User: The target is a sortase from the Microgenomates group.

Target sequence: MEFLLSKVLKKSGSSLLIPLGLFLFFLGASHYYQLRVLSFTKTPDRAKISQGGELPAQITIPSIKIDHPIDIGSIIDGVWQISYSHPTFLDSSARPHTAGNIVIYGHNKKTIFGNLPYLSIGQKIFIKTQDGKIYTYEVYKKEFVKPDRVDLVSPTDFEELTLYTCWGLFDSQRVVIKAKPI

Starting minibinder: MIYVLAELLFKMNDGIIIALAREENDNGELYAVIEFKDEDGDWYQYGAYLIENIEQFKEVYEGIFELLKLLFDDEEEFEEFKKKFEEFIKKVQ

Predicted starting complex, target first:
């Protein structure tokens, strides 16, 4: 492919061939990134599932007007399953009110997690579990990182909540929110 | 609450909207924002860079300008965008 791309670029005797070559590259890059949206370069380890934890069902963040059901997703062949309607809880991560890293991620669509970059330190996140209980978390860190920072979505030995979405052109980065239980 | 302080909205010939904005939240934090609206009317966040000084607005938008050029295949459309982009840069300085 690199050899063929080089040959196409060298055959730039027609103005149509150069724009077509650039357009096809952009379409290919765009398609590749769409398939890998929200993925990290390595798969995090599975959390040890704690007895008595309930699945998260609803997330509410009043400061950025988030109030959504939470869908359940898995990592398949290094690709994180994505919901096109709601934020997604990583099923292999910890559940609310248990020790471990609770991971919820979503599309950068403004009706899902597109507003995550606007969260500030000290703002509150509410998670309702399937049994109707509500747990409160307080934002303590916001990072803009490349997808190689799998440590941020990997298991911990203490309870914390991690939210993230895509950020930057061509899905180049992640905005990651860390919150502690209160 | 997010307050839009300055904005460029550019509707492309294919119906996609490019949105560049200087925004402020309730804590007074300033953001250089890059968003797109697709043909179906859905908005997507592609950049929201926290800005600590005024020069960073210019750096962000001029830094992505070359990437934004790749979205245009019509010279007249790109020149119209470029003119509006230059006007926007003056507002965020």
């Amino acid at each position: 492919m690199e050899f063929l791309l080089s040959k196409v670029l060298k055959k730039s005797g027609s103005s149509l061939l150069i724009p077509l070559g650039l357009f096809l590259f952009f379409l290919g890059a765009s398609h590749y990134y769409q398939l890998r949206v929200l993925s990290f370069t390595k798969t995090p380890d599975r959390a040890k599932i704690s007895q008595g934890g309930e699945l998260p069902a609803q997330i509410t963040i009043p400061s950025i007007k988030i109030d959504h059901p939470i869908d359940i997703g898995s990592i398949i062949d290094g690709v994180w399953q994505i919901s096109y309607s709601h934020p997604t809880f990583l099923d292999s991560s910890a559940r609310p009110h248990t020790a471990g890293n609770i991971v919820i991620y979503g599309h950068n669509k403004k009706t899902i997690f597109g507003n995550l970059p606007y969260l500030s330190i000290g703002q509150k996140i509410f998670i309702k579990t399937q049994d109707g209980k509500i747990y409160t978390y307080e934002v303590y860190k916001k990072e803009f990182v490349k997808p190689d920072r799998v440590d941020l979505v990997s298991p911990t030995d203490f309870e914390e909540l991690t939210l993230y979405t895509c950020w930057g052109l061509f899905d180049s980065q992640r905005v990651v929110i860390k919150a502690k239980p209160i | 609450m997010i307050y839009v302080l300055a904005e460029l909205l550019f509707k492309m010939n294919d119906g996609i909207i490019i949105a560049l904005a200087r925004e402020e939240n309730d804590n007074g934090e300033l953001y250089a924002v890059i968003e797109f609206k697709d043909e179906d009317g859905d908005w997507y966040q592609y950049g929201a860079y926290l800005i600590e000084n005024i020069e960073q607005f210019k750096e962000v938008y001029e830094g992505i300008f070359e990437l934004l050029k790749l979205l245009f295949d019509d010279e007249e459309e790109f020149e119209e965008f470029k003119k509006k982009f230059e006007e926007f840069i003056k507002k965020v300085q």

No experiments stand behind these structures or binding outcomes; all are predictions.

Binder Gly47, in strand 4, only grazes target Trp167. Is Gly47Pro a predicted gain, loss or neutral for binding?

Expert: A loss, and no reliable complex emerges. Proline lacks a backbone NH and probably distorts the strand that hydrogen-bonds to the target's backbone. The starting design remains the parent.

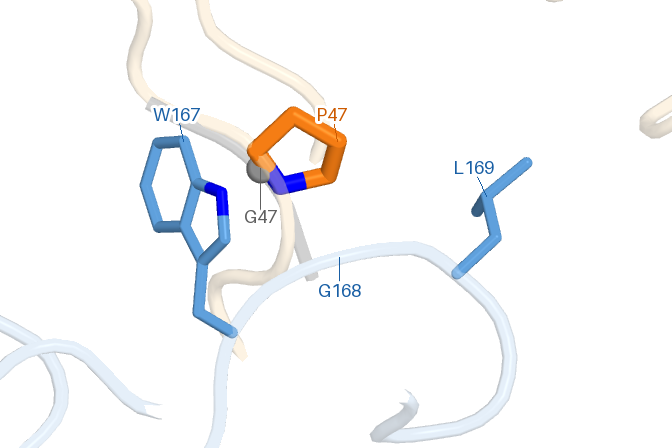
Gly47Pro near target Trp167, Gly168 and Leu169, with the old residue gray, the new one orange and target residues blue. Only one of the repeated predictions is pictured each time, with dashes for its possible hydrogen bonds; some don't hold up in repeat predictions, and the text doesn't count them.

User: Binder Asn25, in strand 2, hydrogen-bonds to target Ser120. Would predicted binding be better or worse after Asn25Leu?

Expert: Better. Leu25 rests against target Tyr118, suggesting that covering this ring is worth more than the polar contact. Elsewhere, binder Tyr44, Leu70 and Phe72 pick up target Phe3, Phe170 and Lys11 respectively, while binder Glu29 loses its bond to Ser120. This mutant becomes the parent.

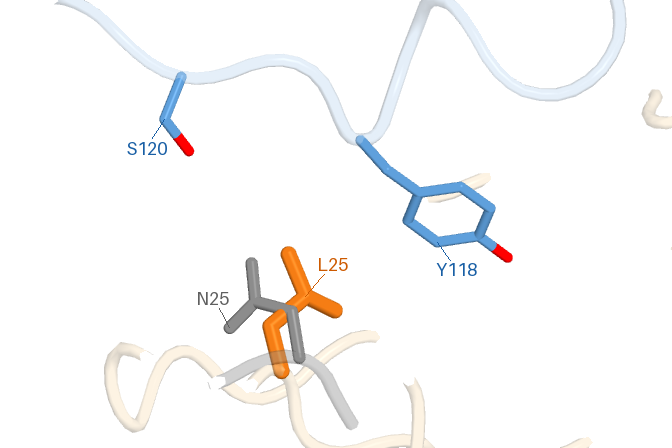
Asn25Leu with target Tyr118 and Ser120.

User: Binder Tyr44, in strand 4, lies against target Phe3, Asn108 and Lys109. What affinity change is expected for Tyr44Trp?

Expert: None to speak of. Trp44 keeps Asn108 and Lys109 and trades Phe3 for target His107, so either aromatic side chain seems to serve. The parent keeps tyrosine.

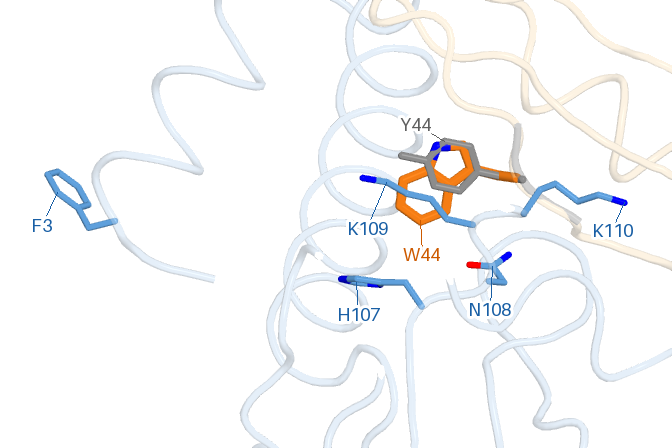
Tyr44Trp with target Phe3, His107, Asn108 and Lys109.

User: Binder Ile64, in helix 1, brushes target Leu169. Label Ile64Asn as a predicted gain, loss or neutral.

Expert: Neutral. Asn64 and binder Leu68 both settle against Leu169, so isoleucine probably contributes little here. The parent is unchanged.

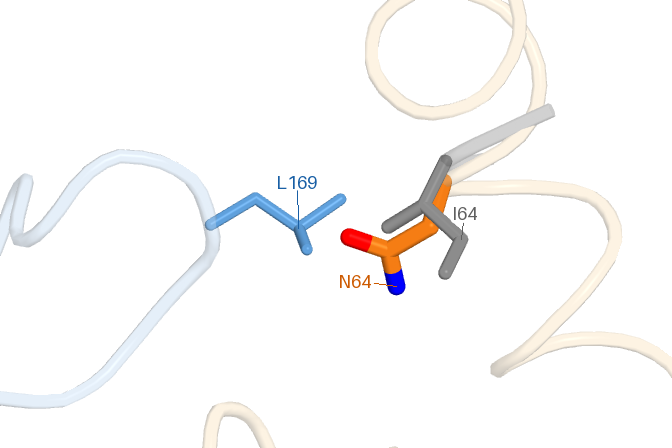
Ile64Asn with target Leu169.

User: In binder strand 4, Gln45 hydrogen-bonds to target Asn108 and Tyr118 and touches Gly114. Its neighbor Tyr46 bonds to target Glu2 and Gly168 and contacts Phe3, Leu4 and Leu169. Ile64 still skims Leu169. Would modelled binding be better or worse after Gln45Ser/Tyr46Lys/Ile64Asn?

Expert: Better. Ser45 gives up Tyr118 but hydrogen-bonds to the Gly114 backbone, and Lys46 forms salt bridges with target Glu2 and Asp171. The backbone bonds to Asn108 and Gly168 persist, and Asn64 makes only light contact. Binder Asp14 and Leu68 gain packing with target Lys7 and Leu169, and binder Glu29 regains target Ser120.

Charge pairing and a short polar side chain plausibly help. Ile64Asn alone is neutral, but the credit cannot be divided between the other replacements. All three carry forward.

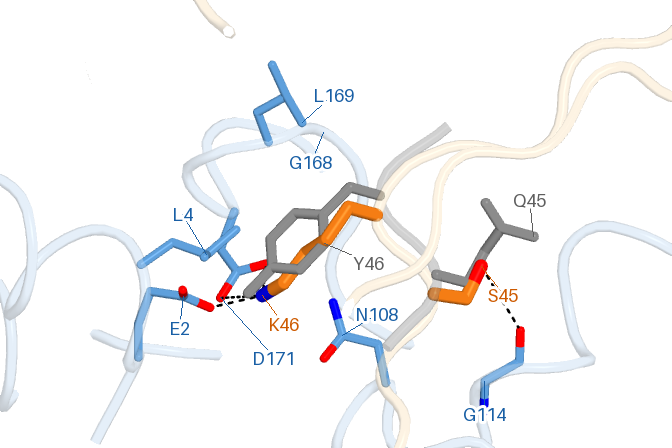
Gln45Ser/Tyr46Lys with target Glu2, Asn108, Gly114, Gly168 and Asp171.

User: Binder Ile16, in strand 2, contacts target Phe3 and Lys7. Binder Tyr31, in strand 3, meets target Tyr118, and Lys46 holds those salt bridges. What affinity change is expected for Ile16Phe/Tyr31Asp/Lys46Arg?

Expert: A decrease. The binder sits differently, with Phe16 on target Lys65, Arg46 by target His68 and Thr111, and Asp31 without a lasting partner. Disturbing several contact patches may explain the shift, though no single replacement can be blamed. The parent stays.

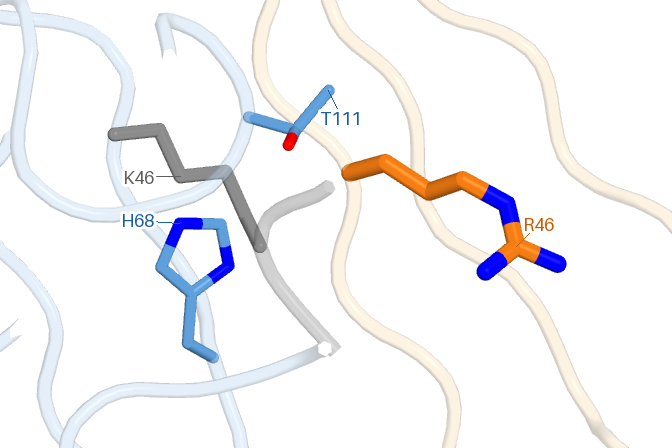
Lys46Arg in an overlay of parent and mutant, with target His68 and Thr111.

User: Binder Asp14, in a loop, forms a salt bridge with target Lys7. Binder Tyr31 meets target Tyr118, and Tyr44 meets target Phe3, Asn108 and Lys109. Is Asp14Tyr/Tyr31Met/Tyr44Gln a predicted gain, loss or neutral?

Expert: A large loss, with no dependable placement of the binder. Removing a charge pair and interface rings together is probably too costly, but their separate effects are unknown. The parent is retained.

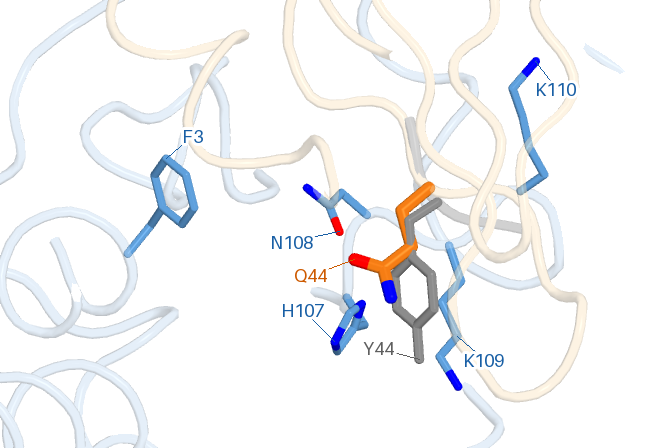
Tyr44Gln with target Phe3, His107, Asn108 and Lys109.

User: Binder Leu25 leans on target Tyr118. Would predicted binding be better or worse after Leu25Met?

Expert: Neither, it should be similar. Met25 covers the same ring, which fits a preference for nonpolar side chains over asparagine here. Leucine stays.

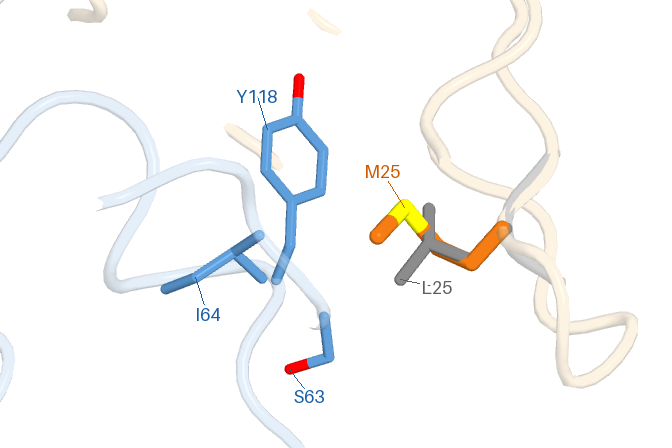
Leu25Met with target Ser63, Ile64 and Tyr118.

User: Binder Trp43, in strand 4, lies along target Lys110, and their backbones hydrogen-bond. Binder Leu71, in helix 1, contacts target Leu4 and Phe170 and bonds through its backbone to Lys7. Binder Ile16 touches target Phe3 and Lys7. What affinity change is expected for Ile16Met/Trp43Glu/Leu71Ser?

Expert: A large decrease, and no credible bound arrangement appears. Glutamate might attract Lys110, but losing the broad nonpolar surfaces of tryptophan and leucine likely outweighs that. The replacements cannot be judged individually, and none is kept.

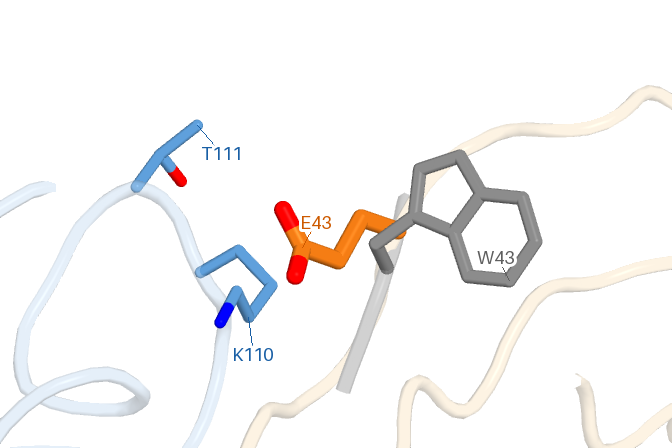
Trp43Glu overlaid on the parent complex, with target Lys110 and Thr111.

User: Binder Phe72, in a loop, bonds through its backbone to target Lys11. Binder Tyr44 covers target Phe3, Asn108 and Lys109, and Lys46 pairs with target Glu2 and Asp171. Label Tyr44Gly/Lys46Gln/Phe72Asn as a predicted gain, loss or neutral.

Expert: A large loss. The binder cannot be placed reliably. Glycine removes a ring and may loosen strand 4, while glutamine cannot form salt bridges, though any of the three could contribute. The parent stands.

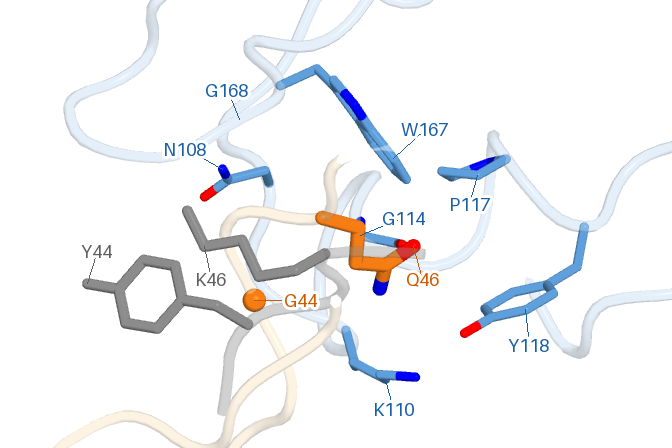
Tyr44Gly/Lys46Gln with target Asn108, Lys110, Trp167 and Gly168.

User: Binder Ser45 hydrogen-bonds to target Asn108 and the Gly114 backbone. Would computed binding be better or worse after Ser45Ala?

Expert: Far worse, apparently, with no trustworthy complex. Alanine removes only the hydroxyl. Serine and the earlier glutamine both offer a side-chain hydrogen bond, so that ability seems important here. Serine stays.

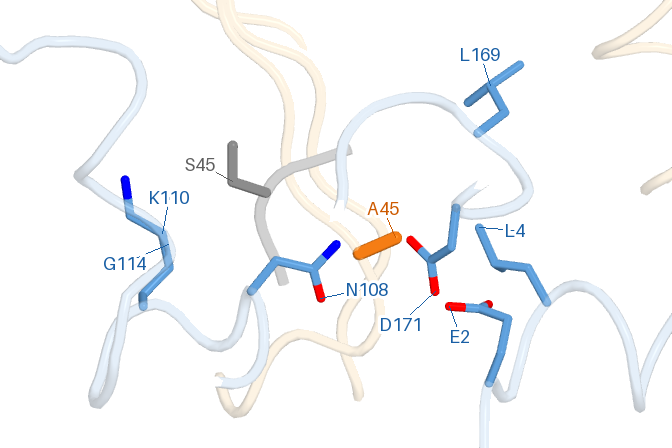
Ser45Ala overlaid on the parent complex, with target Asn108, Lys110 and Gly114.

User: Binder Lys46 bridges target Glu2 and Asp171 while lying against Leu4 and Leu169. What affinity change is expected for Lys46Arg alone?

Expert: A large decrease, leaving the binding mode unresolved. Positive charge is evidently insufficient, and size alone is an unlikely explanation because tyrosine is accommodated in earlier parents. Arginine's flat, forked tip may have unsuitable geometry for this site. Lysine stays.

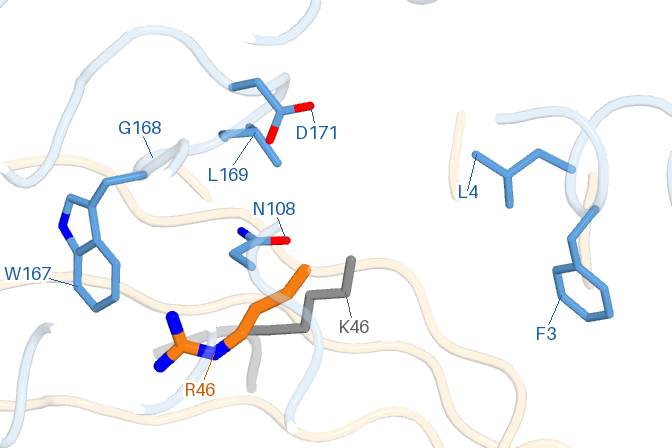
Lys46Arg with target Leu4, Gly168, Leu169 and Asp171.

User: Binder Val33, in strand 3, presses against target Tyr118. Is Val33Ser a predicted gain, loss or neutral?

Expert: A gain. Ser33 hardly reaches Tyr118, while binder Glu23 now packs against that ring and binder Ile16 loses target Lys7. The smaller residue may let its neighbors settle, but the contacts do not clearly explain the result. This mutant becomes the parent.

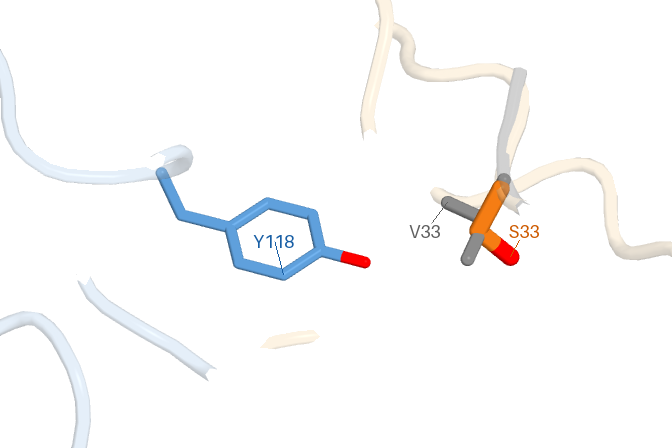
Val33Ser with target Tyr118.

User: Binder Asp42, in strand 4, sits against target Lys109 in a salt bridge. Would predicted binding be better or worse after Asp42Glu?

Expert: Neither, it should be similar. Glu42 only skims target Lys109 and Thr111, suggesting that this salt bridge adds little. The parent keeps aspartate.

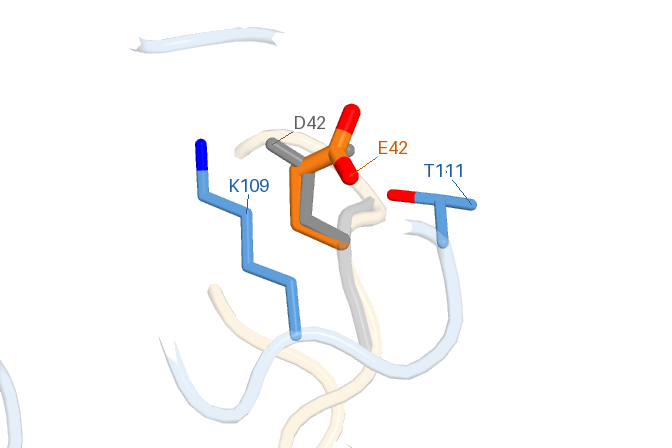
Asp42Glu with target Lys109 and Thr111.

User: Binder Tyr31 rests on target Tyr118. What affinity change is expected for Tyr31Trp?

Expert: Essentially none. Trp31 keeps Tyr118 and adds target Pro117. Binder Met1 gains a backbone bond with target Ser63, while binder Glu29 loses its bond to target Ser120, so the changes may cancel. Tyrosine stays.

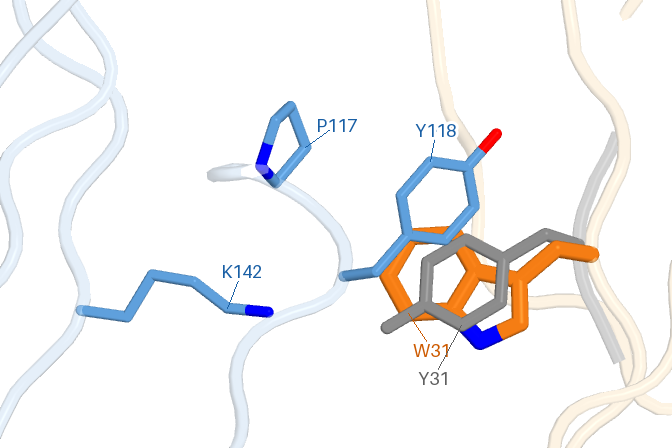
Tyr31Trp with target Pro117, Tyr118 and Lys142.

User: Which design ranks highest overall?

Expert: The one carrying Asn25Leu/Val33Ser/Gln45Ser/Tyr46Lys/Ile64Asn. It is predicted to bind far better than the start, with a confidently modelled interface.

Its sequence: MIYVLAELLFKMNDGIIIALAREELDNGELYASIEFKDEDGDWYSKGAYLIENIEQFKEVYEGNFELLKLLFDDEEEFEEFKKKFEEFIKKVQ

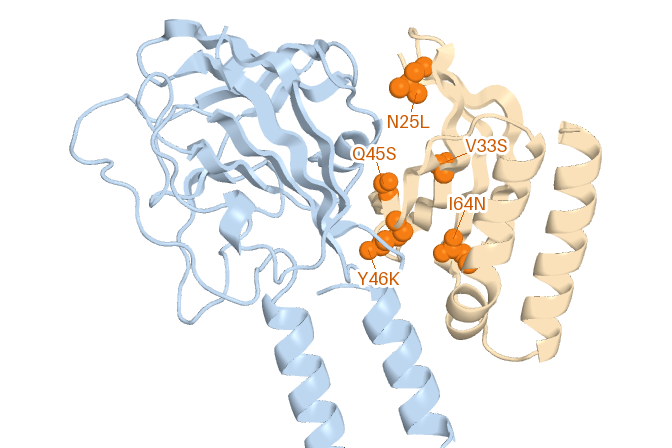
The whole final complex, with the target pale blue, the binder pale orange and side chains that differ from the start as orange spheres.

User: What does this target want from a binder?

Expert: The predictions favor an intact strand 4, with the backbone at binder positions 43, 45 and 46 bonded to target Lys110, Asn108 and Gly168. Along it, they favor an aromatic residue at 44, serine at 45 to reach target Gly114, and lysine at 46 for target Glu2 and Asp171.

Around target Tyr118, they favor leucine or methionine at binder position 25, tyrosine or tryptophan at 31, and serine over valine at 33. The best model also keeps binder Trp43 against target Lys110, binder Asp14 paired with target Lys7, and nonpolar binder residues 16, 36, 67, 68, 70 and 71 over target Phe3, Leu4, Leu169 and Phe170. Binder positions 42 and 64 tolerate the replacements tried.

The predictions disfavor alanine at 45, arginine at 46 and proline at 47, as well as combinations that strip several aromatic, nonpolar or charged contacts at once.